A nanobody against the bacterial repressor SdpR

The surface this nanobody covers on SdpR, a bacterial transcriptional repressor, is mostly helical. One stretch near the start of the chain and another toward its end together present a mixture of hydrophobic, polar and charged side chains.

Here is the target: MNEVFKALSDPTRRRIIQLLGHGERTAGELAASFDMTKPSMSHHFAVLKEAGLIVSRREGQQIFYALNTTVMEDVLARIWDLFGGAESKGRSDT

And here is the starting binder: QVQLVESGGGLVQAGGSLRLSCAASGIIDSFAFMAWYRQDPGKQRALVARIFKNGRTDYDDSVKGRFTISRDNAKNTVHLQMNSLKPEDTAVYYCNAYYLHEFTGYWGQGTQVTVSS

Predicted complex (target, then binder):
């Protein structure tokens, strides 16, 4: 879990996760979304892969990234449980 | 925008059953999970049951064997079958869904469940 929190501590990596929530993306598509070079983005991809949050496949000259959906579901549920539904007014206020 | 609509609450005698339903509308193909929470007066909402997109479920220990969460694959609907109800199950029950795209959970308006002794 510490590796996951470290991976998600960076706003760029959180945005990568959000984009991949809509479906698979190429490395080029992701880099273009952040106005970053491919080498700069490769570090972020490596950190996310090492944490188990994304997977990759090569097709020809392109690399495609996708969420590891099972891992992401567990992570999101644990984060939600830790913060008691951060989006909600989980406390009873009068 | 995501909207959650609960139904099926009401008054029931101890030992009885209720079936809660929660229908989600809007963009919903990215939900990580849907869940039922309960809230007692003056307390924080507590998890009752959760169902993940892949069908895995989690239950609070106090309801295991009595409550069953399920998902209707053809509809964006989750159900909570509540059997062997006890007066202690009396609470407001809330539907919850977590939407990955915004890292945001959504709540329904709540439905009252009252179990009379």
């Amino acid at each position: 879990m510490n590796e996951v929190f470290k991976a998600l501590s960076d706003p760029t990596r959180r945005r990568i996760i959000q984009l991949l929530g809509h479906g698979e993306r190429t490395a080029g598509e992701l880099a273009a979304s952040f106005d970053m070079t491919k080498p700069s983005m490769s570090h972020h991809f490596a950190v996310l892969k090492e944490a188990g949050l994304i997977v990759s496949r090569r097709e020809g000259q392109q690399i495609f990234y996708a969420l590891n959906t099972t891992v992401m579901e567990d992570v999101l549920a644990r984060i939600w449980d830790l913060f008691g539904g951060a989006e909600s007014k989980g406390r009873s206020d009068t | 925008q995501v909207q959650l609509v609960e139904s099926g609450g009401g008054l029931v005698q101890a030992g009885g059953s209720l079936r809660l339903s929660c229908a989600a509308s809007g963009i919903i193909d990215s939900f990580a999970f849907m869940a039922w929470y309960r809230q007692d007066p003056g307390k924080q909402r507590a998890l009752v049951a959760r169902i993940f997109k892949n069908g895995r479920t989690d239950y609070d220990d106090s309801v295991k064997g009595r409550f069953t969460i399920s998902r209707d694959n053809a509809k964006n609907t989750v159900h909570l079958q509540m059997n062997s109800l006890k007066p202690e199950d009396t609470a407001v029950y809330y539907c919850n869904a977590y939407y990955l795209h915004e890292f945001t959970g959504y709540w329904g308006q709540g439905t009252q469940v009252t179990v009379s002794s």

Nothing has been tested at the bench, so every structure and every effect on binding is a model's prediction. Numbering runs sequentially along each chain, without an antibody scheme. Each variant is built on the best design so far, which we call the baseline, and compared with it.

We begin in the binder's CDR3, where Y98E+F103L probably impairs binding severely. Y98 normally lies against the target's L76 and W80, while F103 spans its R14, I17, Q18 and L76. The variant cannot be placed reliably, so we have no new contacts to read. Burying a charge and removing two rings could both be costly. We keep the starting design.

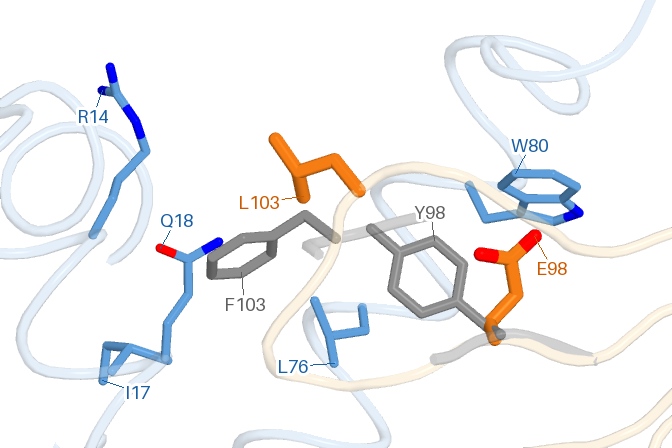
Y98E+F103L laid onto the earlier pose near the target's R14, I17, Q18, L76 and W80, with old side chains gray, new ones orange and target residues blue. Only one of the repeated predictions is pictured each time, with dashes for its possible hydrogen bonds; only those that persist from model to model count as bonds in the text.

The S30Q+R50K variant should bind far less tightly than the baseline. In CDR1, S30 only grazes the target's G21, but R50 in CDR2 touches A77 and forms a salt bridge with D81. Lysine keeps the charge, though it lacks arginine's reach and flat, hydrogen-bonding tip. That may matter, but the model again finds no dependable pose, and we discard both changes.

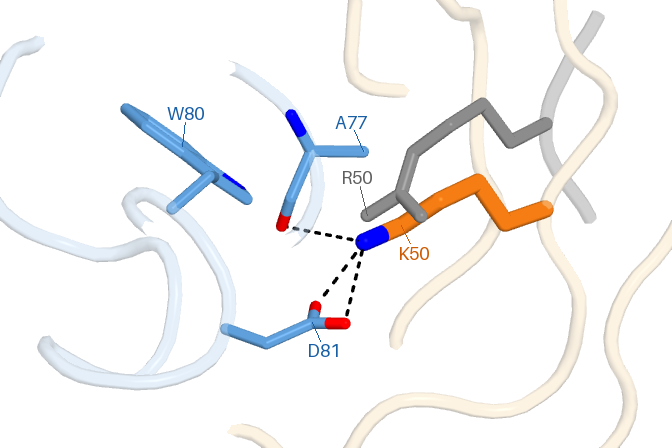
R50K beside the target's A77, W80 and D81.

N54S+H101D leaves the predicted hold on the target much tighter. In CDR2, N54 hardly reaches the target's T70 and E73, whereas serine hydrogen-bonds to E73 through both backbone and side chain. In CDR3, aspartate keeps the backbone bond that H101 makes to the target's Q18, and also nestles against H22 and hydrogen-bonds to it. Short polar groups seem to suit both edges of the site, although the binder's A32 loses contact with L76. This pair becomes the baseline.

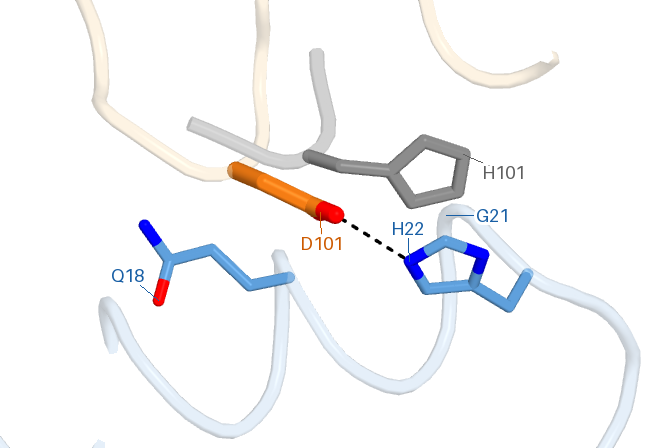
H101D with the target's Q18, G21 and H22.

F33I+D101A probably weakens binding a great deal. The ring of F33, in CDR1, covers the target's L76, A77 and W80; isoleucine reaches only L76. Alanine at 101 still touches H22 but loses the hydrogen bonds to it and to Q18. The binder's L100 and F103 also give up contacts, so the damage appears widespread, and the baseline stands.

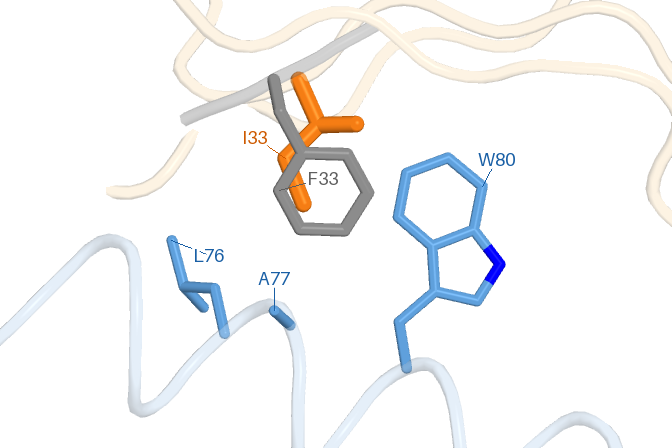
F33I facing the target's L76, A77 and W80.

The F52K+S54H variant should bind much more weakly. F52, in CDR2, rests on the target's E73 and A77. Lysine gains a salt bridge with D74 but lets go of A77, while histidine at 54 keeps the backbone bond to E73 and loses serine's side-chain bond. An exposed charge pair, competing with water, may be poor compensation. Neither change stays.

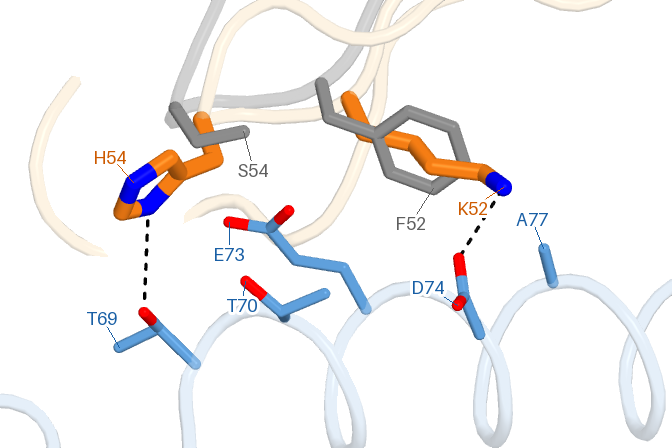
F52K+S54H near the target's T69, T70, E73, D74 and A77.

S30G+G105K leaves the modelled grip far looser. Position 30 remains marginal, but lysine at 105 in CDR3, where glycine just brushes the target's W80, now contacts W80 and E87 and hydrogen-bonds to the backbone of G84. Meanwhile the binder shifts: F33 leaves L76 and A77, and N96 loses its hydrogen bond to W80. Perhaps the long side chain gains peripheral contacts by displacing central ones. We set this variant aside.

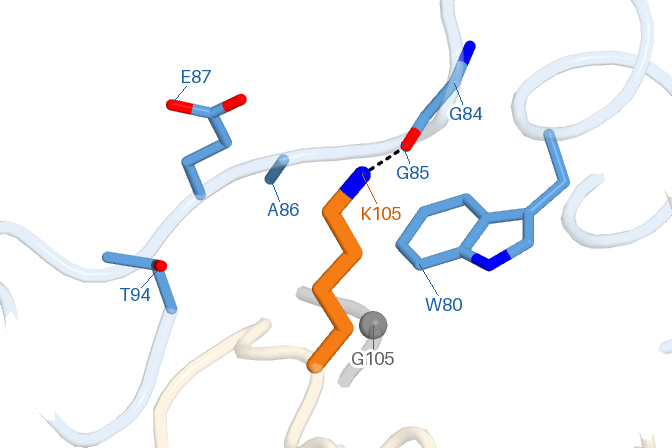
G105K among the target's W80, G84, G85, A86, E87 and T94.

D29Q+F52K probably impairs binding. Glutamine in CDR1 gives up the faint contact between D29 and the target's H22, and K52 again trades A77 for a salt bridge with D74. The binder's R56 gains bonds to T70 and E73, while its L100 slips off L76. With both K52 variants faring poorly, I suspect the ring is worth more than the charge. The baseline is unchanged.

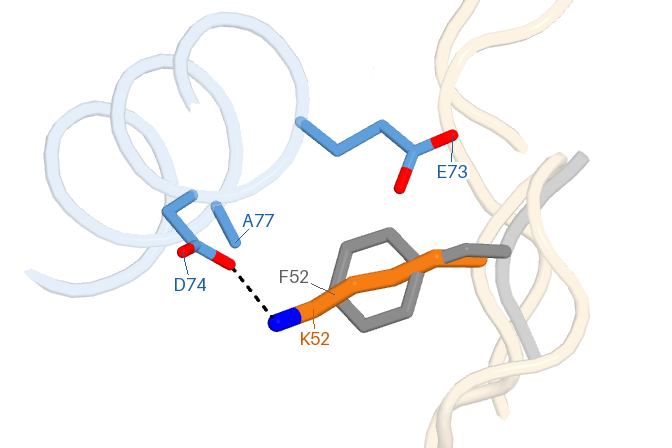
F52K next to the target's E73, D74 and A77.

The F33L+E102M variant should bind far less tightly. Of the target's L76, A77 and W80, leucine at 33 retains only W80. Methionine in CDR3 loses the slight touch of E102 on Q18. The pose moves, taking the binder's N96 off W80 and L100 off L76. Like isoleucine, leucine seems unable to replace a broad ring here, and we drop the pair.

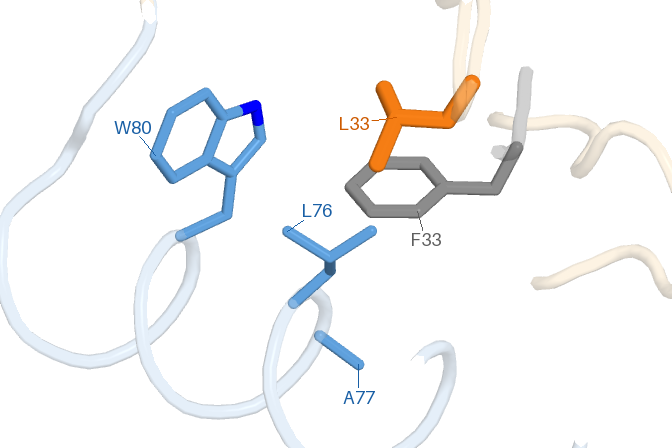
F33L with the target's L76, A77 and W80.

A32L+F33W leaves the predicted hold tighter. Alanine at 32 scarcely reaches the target's E73 and L76, but leucine settles against both, plausibly filling a gap beside CDR1. Tryptophan covers the same L76, A77 and W80 as phenylalanine. The binder's R56 adds a salt bridge with E73, while R50, N96 and L100 give up some contact. We carry both changes forward.

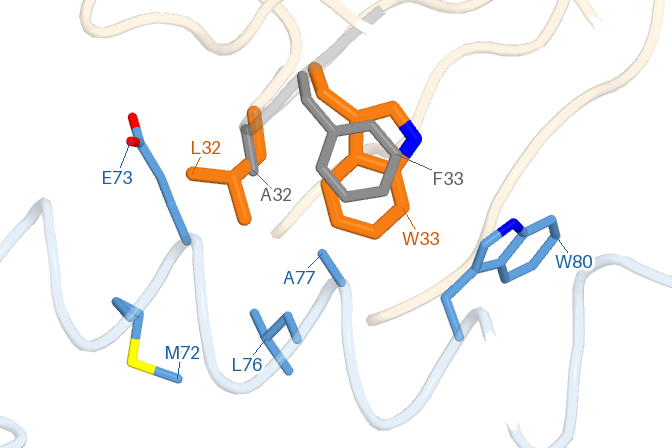
A32L+F33W against the target's M72, E73, L76, A77 and W80.

R56T+Y106H probably makes no real difference to binding. Threonine in CDR2 abandons the salt bridges from R56 to the target's E73 and D74, and position 106 in CDR3 makes no lasting contact either way. Those bridges look persuasive, yet apparently contribute little. With nothing gained, the baseline stays.

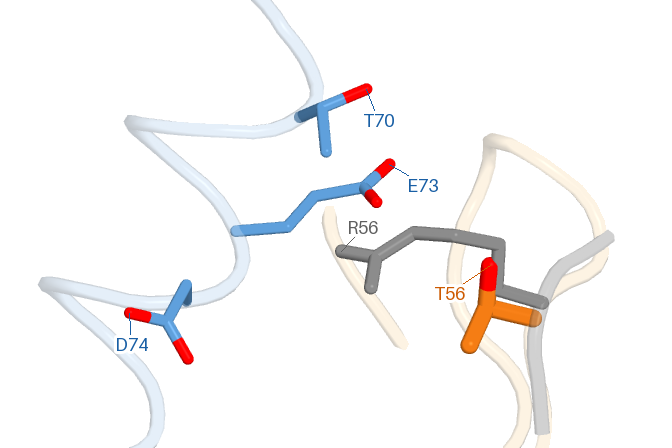
R56T near the target's T70, E73 and D74.

The Y98D+L100T variant should bind much less tightly. It removes the tyrosine from the target's L76 and W80, along with the leucine that touches I17 and bonds through its backbone to Q18. No reliable complex emerges. Small polar groups are likely a poor match for these hydrophobic partners, and we reject them.

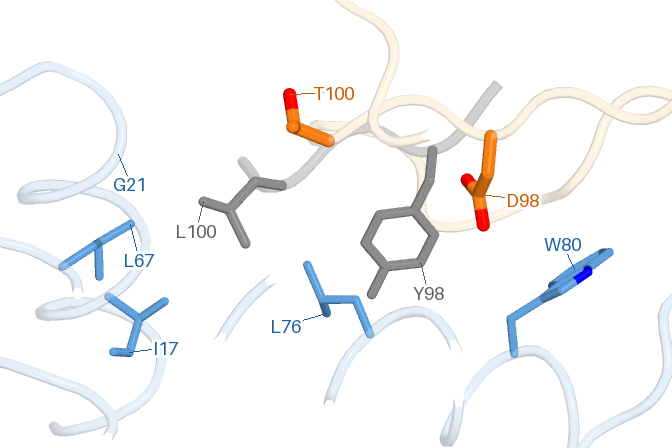
Y98D+L100T by the target's I17, G21, L67, L76 and W80.

F52Y+L100F leaves the computed hold looser. Tyrosine at 52 preserves the contacts with the target's E73 and A77. Phenylalanine at 100 extends beyond I17 to G21, L67, M72 and L76, but the backbone bond to Q18 disappears, and the binder's F103 leaves R14. The larger ring may reposition CDR3 unfavorably despite touching more surface. We stay with the baseline.

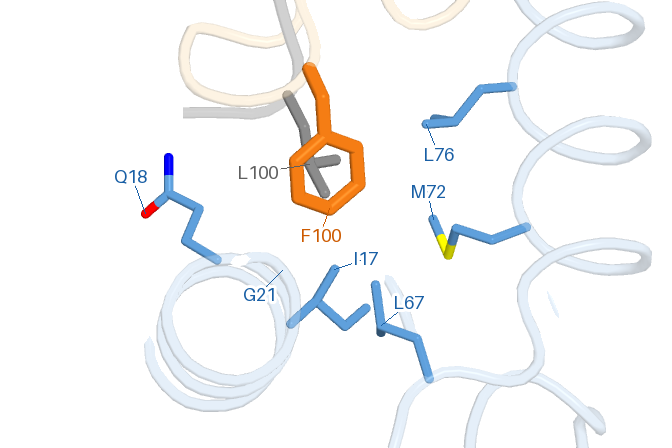
L100F amid the target's I17, Q18, G21, L67, M72 and L76.

Y98Q+L100F probably impairs binding heavily. Glutamine at 98 holds on to the target's W80 but loses L76. This time F100 meets only L67 and M72, leaving I17 and Q18, and the binder's D101 and F103 lose some contact with H22 and Q18, respectively. Even an uncharged polar replacement for Y98 seems unwelcome, though F100 may share the cost. Neither is kept.

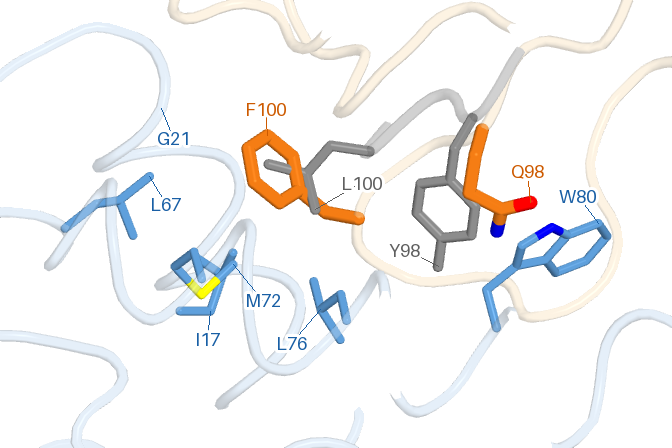
Y98Q+L100F near the target's I17, G21, L67, M72, L76 and W80.

The L32K+Y106F variant should bind less tightly. Lysine at 32 still touches the target's L76 but loses E73, forming no salt bridge despite the opposite charge. Position 106 remains away from the target, while the binder's D101 sits less closely against H22. This suggests that 32 prefers a hydrophobic side chain, and we retain the baseline.

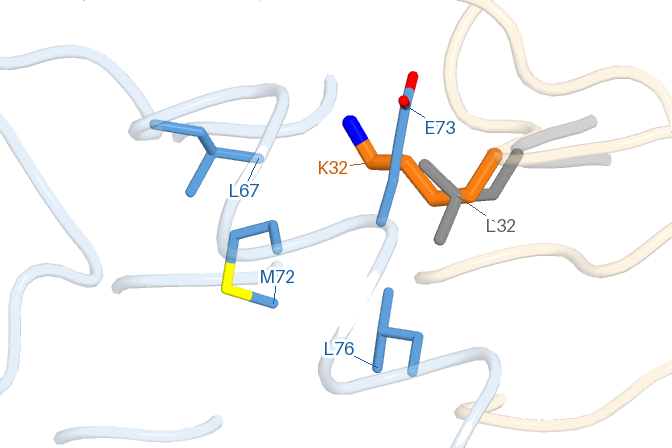
L32K beside the target's L67, M72, E73 and L76.

D29S+W33F leaves the predicted hold about as it was. Serine at 29 eases away from the target's H22, and phenylalanine covers L76, A77 and W80 just as tryptophan does, with the binder's Y37, R50 and N96 picking up contacts. Either ring seems adequate, hinting that A32L supplies the earlier gain, though it is never tried alone. The baseline carries on.

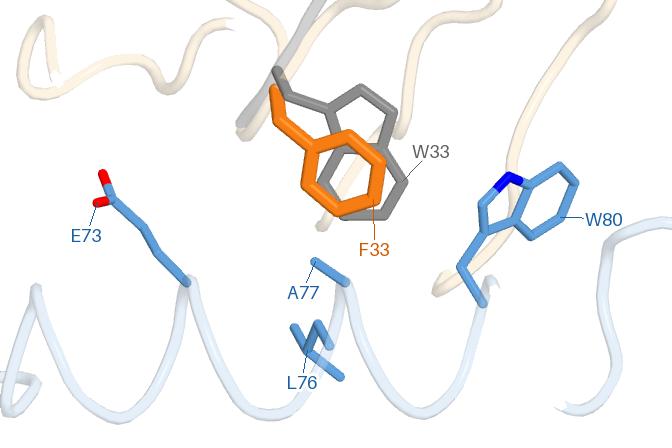
W33F with the target's E73, L76, A77 and W80.

F52Y+D101Q probably leaves binding much the same. Tyrosine again matches phenylalanine on the target's E73 and A77. Glutamine at 101 keeps the hydrogen bond to H22 and engages Q18 more fully, while the pose shifts and the binder's L100 loses its backbone bond to Q18. Hydrogen bonding may therefore matter more than charge at 101. We adopt neither change.

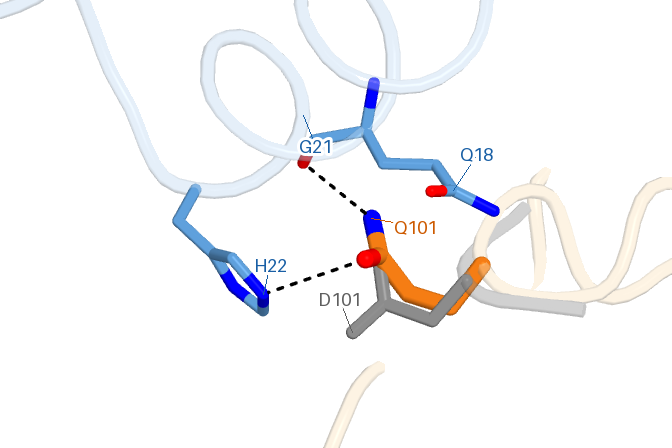
D101Q alongside the target's Q18, G21 and H22.

The N96G+L100A variant should bind far less tightly. Both changes trim CDR3, removing the side chains that meet the target's W80 and I17, and glycine may also make the loop floppier. The model cannot settle on a pose, so these explanations remain guesses, and the baseline stands.

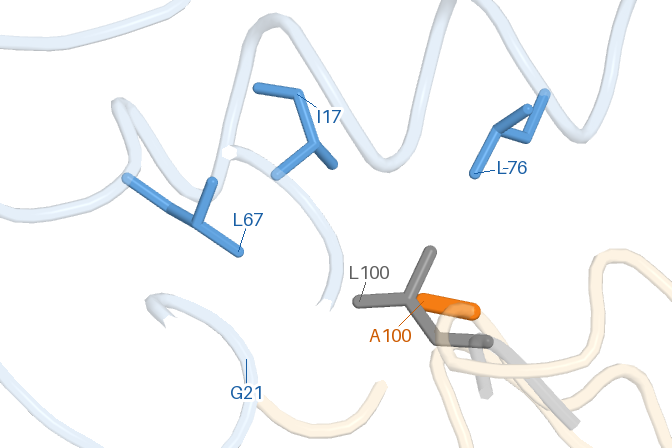
L100A near the target's I17, G21, L67 and L76.

The best design overall is thus the start plus A32L+F33W+N54S+H101D. It is predicted to bind far better than the starting nanobody, with a confidently modelled interface.

Here is its sequence: QVQLVESGGGLVQAGGSLRLSCAASGIIDSFLWMAWYRQDPGKQRALVARIFKSGRTDYDDSVKGRFTISRDNAKNTVHLQMNSLKPEDTAVYYCNAYYLDEFTGYWGQGTQVTVSS

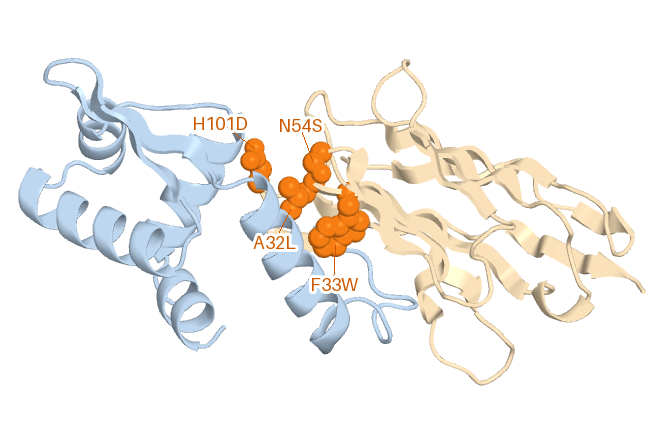
The whole final complex, with the target pale blue, the binder pale orange and the side chains that differ from the start as orange spheres.

So what does SdpR want? Remembering that changes come in pairs, the predictions favor hydrophobic cover over the target's L76, A77 and W80: on the binder, leucine at 32, phenylalanine or tryptophan at 33, phenylalanine or tyrosine at 52, and tyrosine at 98. Around the target's I17, they favor keeping the binder's L100 and F103. At the edges, they favor serine at 54 for the target's E73, and aspartate or glutamine at 101 for its Q18 and H22. The binder's R50 and N96 are best left alone, while R56 appears dispensable.

The predictions argue against aliphatic replacements at 33, small polar or acidic ones at 98, and either shrinking or enlarging L100. They also discourage lysine at 32, 52 or 105, where reaching toward the target's acidic residues seems not to repay the close fit that is lost.